Fitting a minibinder to a LysR-type protein

A surface that mixes hydrophobic side chains with charged ones poses a chemical problem. Covering the hydrophobic groups is favorable, but it can also strip water from neighboring charges, which then need new partners. The target here, an HTH lysR-type domain-containing protein, presents such a surface to a 93-residue minibinder. None of these binders has been made or assayed; all structures and binding effects are predictions.

Target sequence: MQLSVSAAQEIADALGCPAPLLDVTFDQLRTLLAVCQSGSPLQAARLLGREHSSVRKQVDTLNRIFSAICGEPLAVKQGRGQDYLFTPTGETVAGIARAMFTEWTTGILDRRRRLGSTITVATTEFTIDFVAQVWPAVAEEFTRREIDLNIVHVRSRELWAQLDAKNVDLVAGSIPAGPGPDPIPDAYEVLEWHREDLALLTNLPLHDLPVDAVDQQRLPTIPLLAPSAGLIAEFLRRWYGPDYASQLRIVAEADNIYYGLALLRSPLVRGALLATHATAQAALDGRLPGGPGLRLVRLTDDYQPPLQVLAGIFGRKGERQRYDAHHPLNLLWNALTAHVTARQ

Starting binder: SKYTTKRFFSAEPNPDNQRIGMFTARDEDTGELVAFIFRLRQDEDDGSLTPFHIMVYSPSSSRSSPLSGYELEFELDEDGRIRLHRLEEVDDD

This is the structural model for those sequences.
């Protein structure tokens, strides 16, 4: 089939791309990277198993294209029989090419893994328990059909990005839910596992905080360890606004629970670490290092409804409906659903 | 109880070199297929794995148990995944 010049230009316009850029081949970019790595078209030719003249022609073609697009060639010879010197444009294009090949390879090999009957669930250290609780219900079928269950670790702030990138099939995680609009974007579906409050894990002496529960309005009087982003920061933003850091006594920034727990073991830090109740409980239970010996204080508010953590299983809306009931994604989703329903 | 393991799954290390392994086994006393979650800490210097918490999940119940309640043997395979060789509950007499 032949494409006309007009059809080729229409494709370039739809991609938002100058047409000469679409004439660059993967092979030319591979050659460019080999020259970049070795510094020599002769060495690049040896690496690629090619004639030296073919490597030079490919670099010459790239130089012509990018001189026309950018006003600068990618690589220039430094004299008779000498190595190439990459221009600033050449260094930029080589960097882009490396990133592009990485993304291409990762996406294709990930697709191959999915065709091999792999289901990937992203969990936190704590929501992995959701998957484990239903595993007995699917284990015989998954084993018989040689379906691989792959579990990967993610942070709560990565939930949507992981689903959007299609690196995972499901995410078990947590989002804030309270007054106002539905917390779940339209692109996703959720199976609610439970709702829970935040909590404080503290090394403060009992006389400094002599309670097992506090209202969020008390937080300004408590020395806090808090993250600057993510689920906990969103709770603080919803309670106190975007300028919450100026209204609270944040004595340390802890962007992950392990660093926060390490700080609480320090003799130099006295305070309370904000966490989900499930995370705080896991630390006390010894499922996280450094947790035993701390004190848990529940954290509440008086909102209607209260601002709570919605812990659940999240999927891309519409995806599992494209498969039949025997597809591994539906087997797992239905087992999770049955488990939640049986608890009620 | 003695457990015959069927399969293992492992998560990639988190930022503090923890590994979470999920293993399935058949309880030899009840015949139930159960899941175990093992939480392991990877030493920053030599990469060795030390268990510090076990959870057991069955169709009828779930529980958390101190590591001292279990005897286990495990190793890393060629791909860096955890292989569990033996898991038994310790008598608590």
């Amino acid at each position: 089939m032949q494409l006309s010049v007009s059809a080729a230009q229409e494709i370039a316009d739809a991609l938002g791309c100058p047409a000469p850029l679409l004439d660059v081949t993967f092979d030319q970019l591979r050659t460019l990277l080999a020259v970049c790595q070795s510094g020599s078209p002769l060495q690049a030719a040896r690496l690629l198993g090619r004639e030296h003249s073919s490597v030079r022609k490919q670099v010459d073609t790239l130089n012509r294209i990018f001189s026309a697009i950018c006003g600068e060639p990618l690589a220039v010879k430094q004299g008779r029989g000498q190595d190439y010197l990459f221009t600033p444009t050449g260094e930029t294009v080589a960097g882009i090419a490396r990133a592009m090949f990485t993304e291409w390879t990762t996406g294709i090999l990930d697709r191959r893994r999915r065709l091999g009957s792999t289901i990937t669930v992203a969990t936190t250290e704590f929501t992995i328990d959701f998957v484990a609780q239903v595993w007995p219900a699917v284990a015989e079928e998954f084993t018989r059909r040689e379906i691989d269950l792959n579990i990967v670790h993610v942070r709560s702030r990565e939930l949507w990005a992981q689903l959007d990138a299609k690196n995972v099939d499901l995410v078990a995680g947590s989002i804030p839910a309270g007054p106002g609009p539905d917390p779940i974007p339209d692109a996703y579906e959720v199976l609610e596992w439970h709702r829970e409050d935040l909590a404080l894990l503290t090394n403060l002496p009992l006389h400094d905080l002599p309670v097992d529960a506090v209202d969020q309005q008390r937080l300004p009087t408590i020395p806090l360890l808090a993250p600057s982003a993510g689920l906990i920061a969103e709770f603080l933003r919803r309670w106190y606004g975007p300028d919450y850091a100026s209204q609270l006594r944040i004595v340390a920034e802890a962007d992950n629970i392990y660093y926060g727990l390490a700080l609480l073991r320090s003799p130099l830090v006295r305070g309370a670490l904000l966490a989900t109740h499930a995370t705080a409980q896991a630390a006390l239970d010894g499922r996280l290092p450094g947790g035993p010996g701390l004190r848990l204080v529940r954290l509440t508010d008086d909102y209607q409804p209260p601002l709570q953590v919605l812990a659940g299983i999240f999927g891309r809306k519409g995806e599992r409906q494209r498969y039949d009931a025997h597809h591994p994604l539906n087997l797992l989703w239905n087992a999770l659903t049955a488990h939640v329903t049986a608890r009620q | 109880s003695k457990y015959t393991t069927k399969r293992f799954f492992s998560a990639e290390p988190n930022p503090d070199n923890q590994r979470i392994g999920m293993f399935t086994a058949r309880d030899e006393d009840t015949g139930e297929l159960v899941a175990f979650i093992f939480r392991l800490r990877q030493d920053e210097d030599d990469g060795s794995l030390t268990p510090f918490h076990i959870m057991v999940y069955s169709p009828s119940s779930s529980r958390s148990s101190p590591l001292s309640g279990y005897e286990l043997e495990f190793e890393l395979d060629e791909d860096g995944r955890i292989r569990l060789h033996r898991l038994e509950e310790v008598d608590d007499d």

The binder lays four strands against the site. Its Phe9 and Met22 meet a hydrophobic patch around target Trp135, while its Arg39 and Tyr57 reach target Asp129. Each candidate is made from and compared with the working design, the best so far, which is initially the starting binder.

According to the structural model, R26W+F52V+Y57I decreases binding to the target. Beforehand, binder Arg26 on the second strand forms a salt bridge with target Glu140. On the fourth strand, Phe52 rests against target Pro289 and Tyr57 hydrogen-bonds to target Asp129. The candidate cannot be placed reliably on the target, and no single substitution can be blamed.

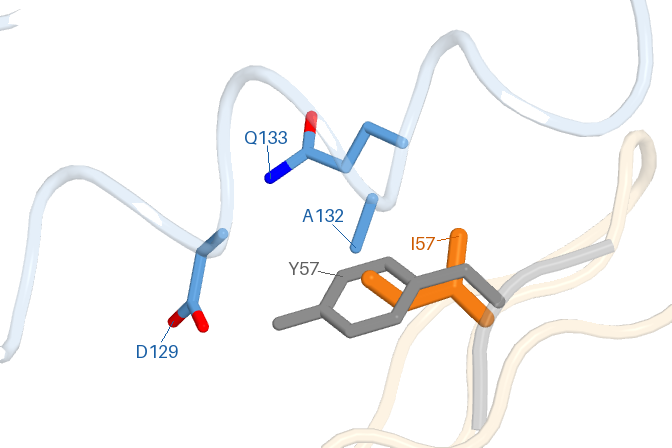
Y57I, overlaid on the earlier pose near target Asp129, Ala132 and Gln133, with the old side chain gray, the new one orange and target residues blue. In every panel, a dashed line is a polar contact in that particular model; the text follows the consensus of the predictions, so the two can differ.

Carrying R39M, the binder forms a predicted interaction weaker than that of the working design. Arg39, on the third strand, makes a salt bridge with target Asp129 and a hydrogen bond to the backbone of target Glu125. Methionine can supply neither, which probably explains the loss, although its own placement is uncertain.

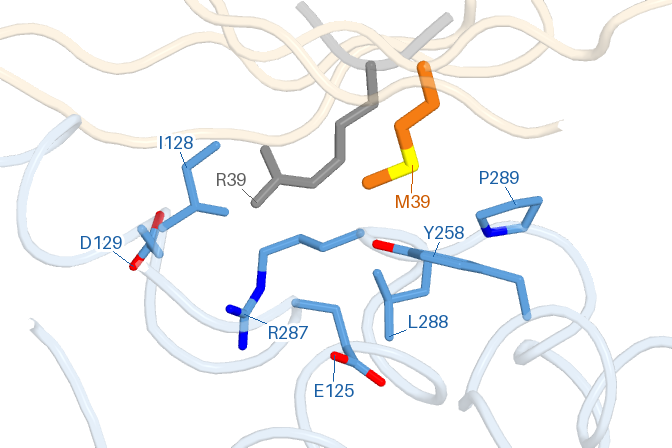
R39M among target residues including Glu125, Ile128 and Asp129.

With Y57T, the binder is expected to bind less tightly. Besides hydrogen-bonding, Tyr57 lies against target Asp129, Ala132 and Gln133. No dependable arrangement emerges for this candidate, but threonine, despite its hydroxyl, is probably too short to do the same work.

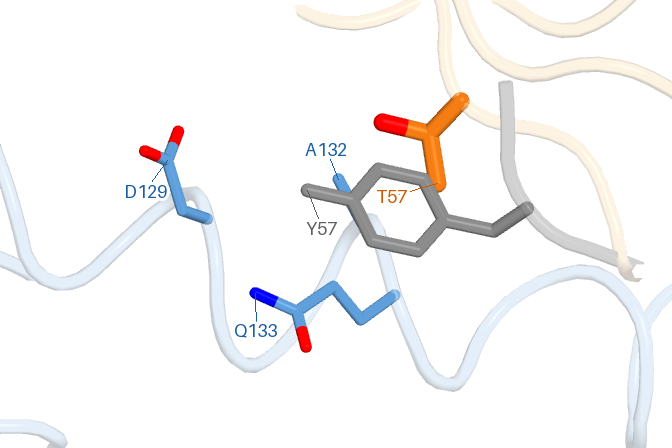
Y57T beside target Asp129, Ala132 and Gln133.

In the model, T24E increases binding. Thr24, on the second strand, simply touches target Trp135. Glutamate keeps that contact and adds a hydrogen bond, plausibly because its longer side chain brings an acceptor to the indole NH. Elsewhere, binder Arg7 gains contact with target Trp135 and a hydrogen bond to target Thr143, while binder Ile37 loses contact with target Asp129. T24E enters the working design.

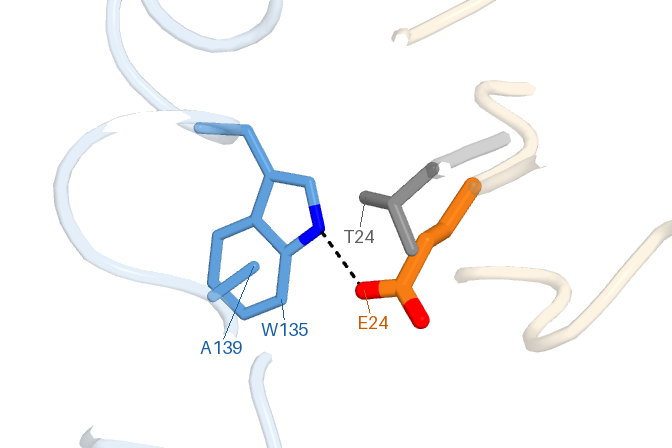
T24E beside target Trp135 and Ala139.

Carrying F52V, the binder matches the working design in predicted strength. The ring's contact with target Pro289 gives way to a valine that only grazes target Arg287, while binder Asp16 gains a hydrogen bond to target Asn256. The ring may contribute little, or the changes may cancel. Phe52 stays.

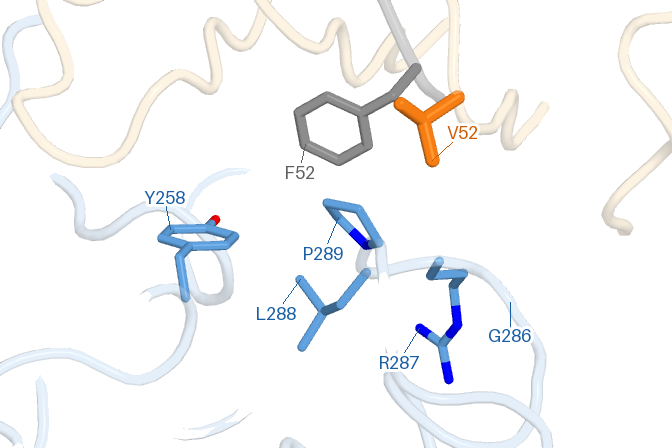
F52V near target Tyr258 and the segment from Gly286 to Pro289.

With Y57F, the binder is expected to bind less tightly. Phenylalanine still covers target Asp129, Ala132 and Gln133 but cannot hydrogen-bond to Asp129. Hydrogen bonds from binder Arg7 to target Thr143 and binder Gln18 to target Tyr258 also disappear. Together with Y57T, this suggests that the position needs both a hydroxyl and a ring to place it.

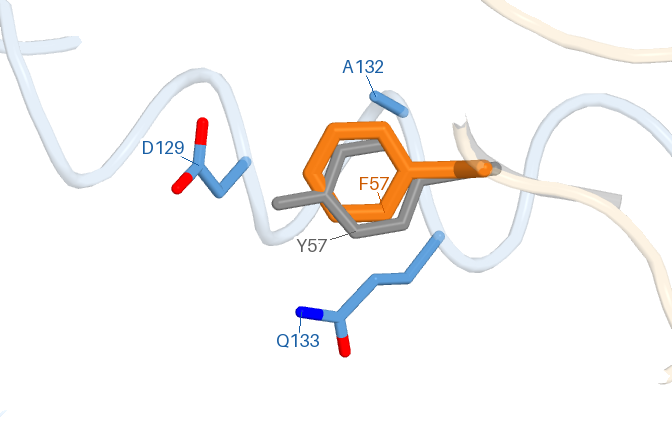
Y57F against target Asp129, Ala132 and Gln133.

According to the model, A35L+I37Y+H53Y greatly decreases binding. On the third strand, Ala35 and Ile37 both meet target Ala132, and Ile37 also meets target Ile128. His53, on the fourth, touches target Arg287. The candidate has no trustworthy bound structure. Larger side chains may hold the sheet away from the target helix, though the three effects cannot be separated.

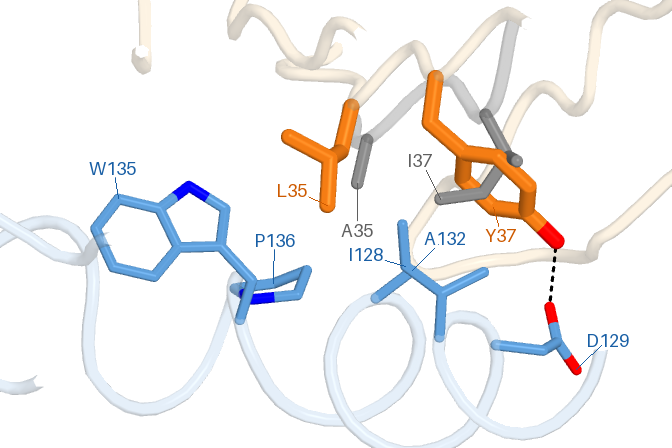
I37Y and A35L facing target Ile128, Asp129, Ala132, Trp135 and Pro136.

Carrying H53F, the binder forms a weaker computed interaction than the working design. Both rings lie against target Arg287, so the contacts do not explain the difference. A polar ring may suit this charged neighborhood better, and His53 is retained.

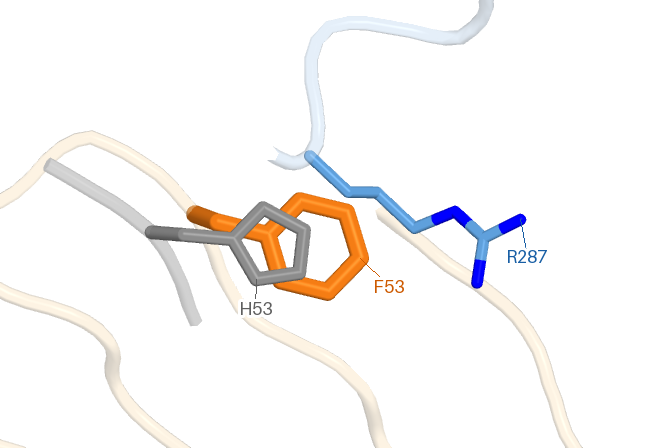
H53F next to target Arg287.

With I20V, the binder is expected to bind more tightly. This second-strand residue touches target Glu125 and Ile128 both before and after losing a carbon. Binder Met22 now reaches Ile128 as well, although binder Gln18 loses its hydrogen bond to target Tyr258. The smaller side chain may let its neighbor settle closer. I20V joins T24E in the working design.

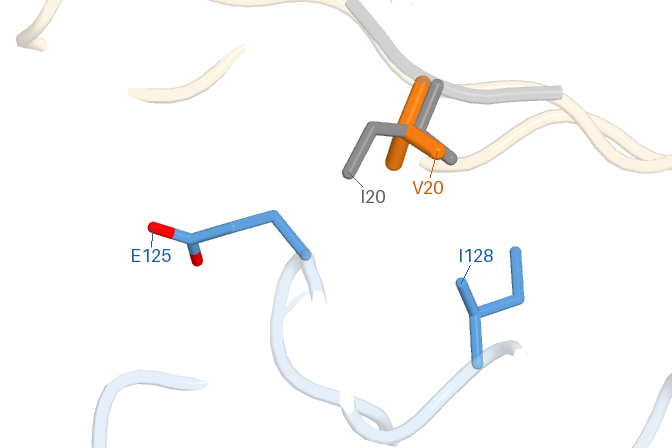
I20V beside target Glu125 and Ile128.

The model indicates that R41K leaves binding essentially unaffected. Arg41, on the third strand, only brushes target Tyr258 and Pro289, and lysine makes no lasting contact. Binder Glu12 picks up contact with target Val152. There is probably little at stake in a conservative exchange at the rim, and it is not kept.

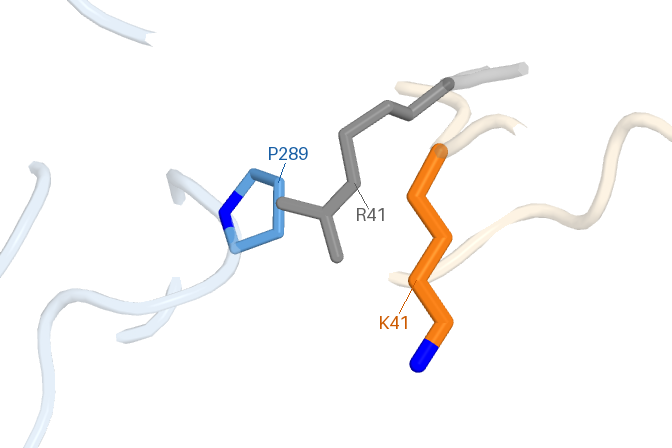
R41K near target Pro289, with the old binder overlaid on the new pose.

Carrying V34T, the binder has a weaker predicted interaction than the working design. Valine and threonine are similar in shape, and at this third-strand position each merely skims target Pro136. The contacts leave the loss unexplained, especially as binder Asp16 gains contact with target Asn256. Val34 remains.

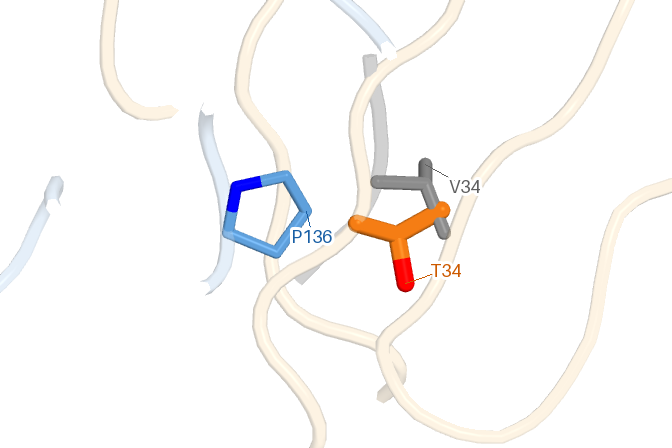
V34T near target Pro136.

With A11M+R41K+F52Y, the binder is expected to bind about as tightly. Loop residue Ala11 scarcely reaches target Ile151, whereas methionine lies against target Ile128 and His153. Binder Tyr52 keeps contact with target Pro289 and trades Tyr258 for Arg287 and Leu288, and binder Asp16 hydrogen-bonds to target Asn256. Binder Lys41 touches Pro289 but sits near the positive charge of target Arg265. Repulsion may offset the gains, or the added contacts may be worth little. None of these substitutions is kept.

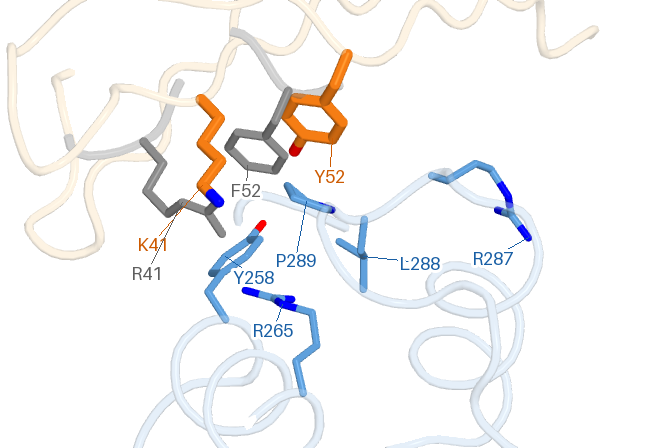
F52Y and R41K near target Tyr258, Arg265, Arg287, Leu288 and Pro289.

According to the structural model, F9N+D16Q+E24Y sharply decreases binding. In the working design, first-strand Phe9 nestles among target Trp135, Leu149 and Ile151, loop residue Asp16 grazes target Asn256, and Glu24 hydrogen-bonds to target Trp135. The new contacts are uncertain. Putting a polar amide in a hydrophobic patch and removing the glutamate are both plausible costs, but neither is tested alone here.

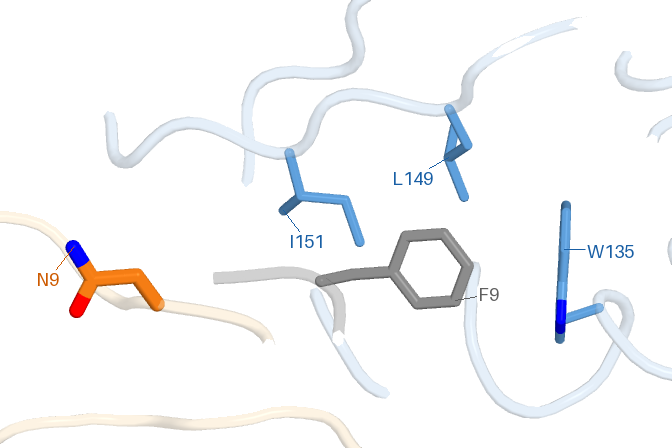
F9N overlaid on the earlier pose, with target Trp135, Leu149 and Ile151.

Carrying F8L, the binder forms a modelled interaction that roughly matches that of the working design. Neither side chain at this first-strand position holds a consistent contact with the target, which fits the lack of effect. The working design is unchanged.

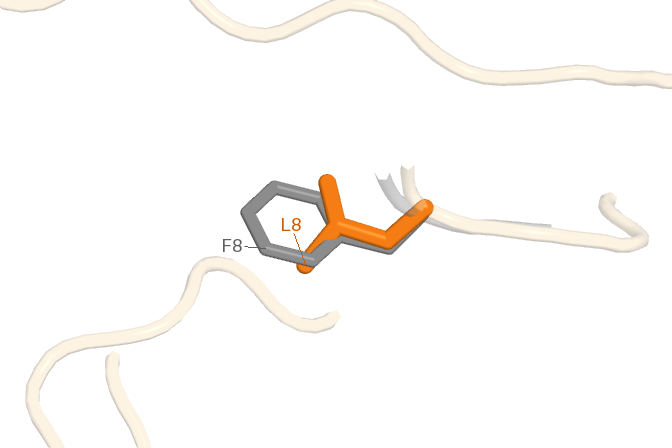
F8L, with no target residue close enough to be drawn.

With F8L+P15E+I37V, the binder is expected to bind much more tightly. Leu8 now lies against target Trp135. In the loop, Pro15 lightly touches target Arg155, and glutamate brushes both it and target Asn256. Val37 keeps contact with target Asp129 but gives up Ile128 and Ala132. Meanwhile, binder Phe9 shifts from target Trp135 toward Ile128 and His153, binder Arg26 regains its salt bridge with target Glu140, and binder Arg7 lets go of target Trp135 and Thr143. Less bulk at position 37 may allow the sheet to reseat, but F8L alone is neutral and the other two are never isolated, so the credit belongs to the combination. All three are kept.

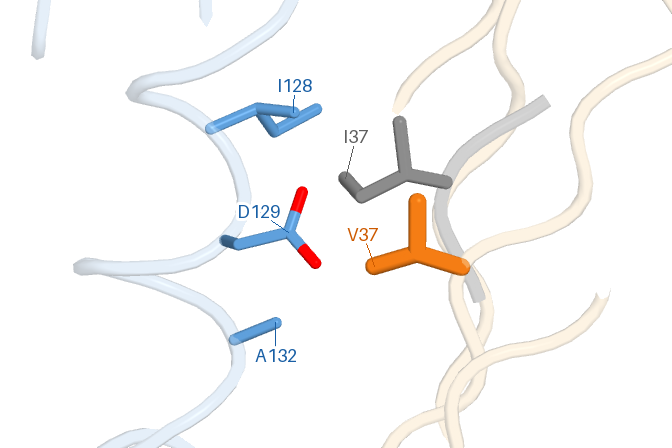
I37V facing target Ile128, Asp129 and Ala132.

The best design overall carries F8L+P15E+I20V+T24E+I37V. It has a confidently modelled interface and is predicted to bind far more tightly than the start.

Final sequence: SKYTTKRLFSAEPNEDNQRVGMFEARDEDTGELVAFVFRLRQDEDDGSLTPFHIMVYSPSSSRSSPLSGYELEFELDEDGRIRLHRLEEVDDD

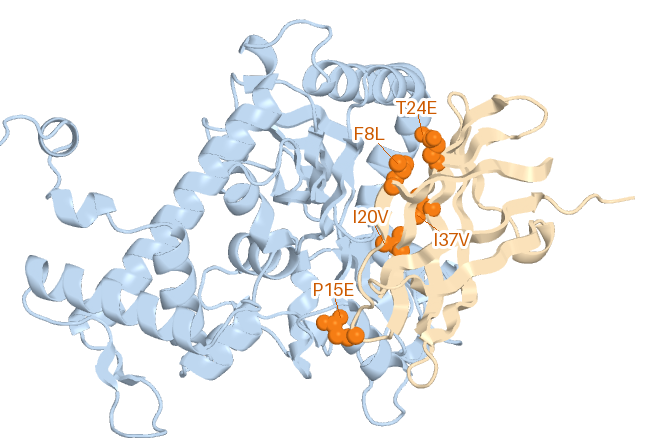
The final complex, with the target pale blue, the binder pale orange and side chains that differ from the start as orange spheres.

For this target, the predictions favor a hydrophobic center bordered by well-placed polar partners. Binder Leu8, Phe9 and Met22 cover the patch formed by target Ile128, Trp135 and Ile151, and binder Glu24 accepts a hydrogen bond from Trp135. Target Asp129 is best served by arginine at binder position 39 and tyrosine at 57, while binder Arg26 pairs with target Glu140. Facing the target helix, compact side chains are favored: valine at 20 and, in the combinations tried, alanine at 35 and valine at 37.

Binder positions 41 and 52 tolerate the changes tried, whereas His53 and Val34 are preferred to their replacements. The predictions argue against removing the polar partners of target Asp129 and, less certainly, against adding bulk opposite the helix or making the hydrophobic center polar.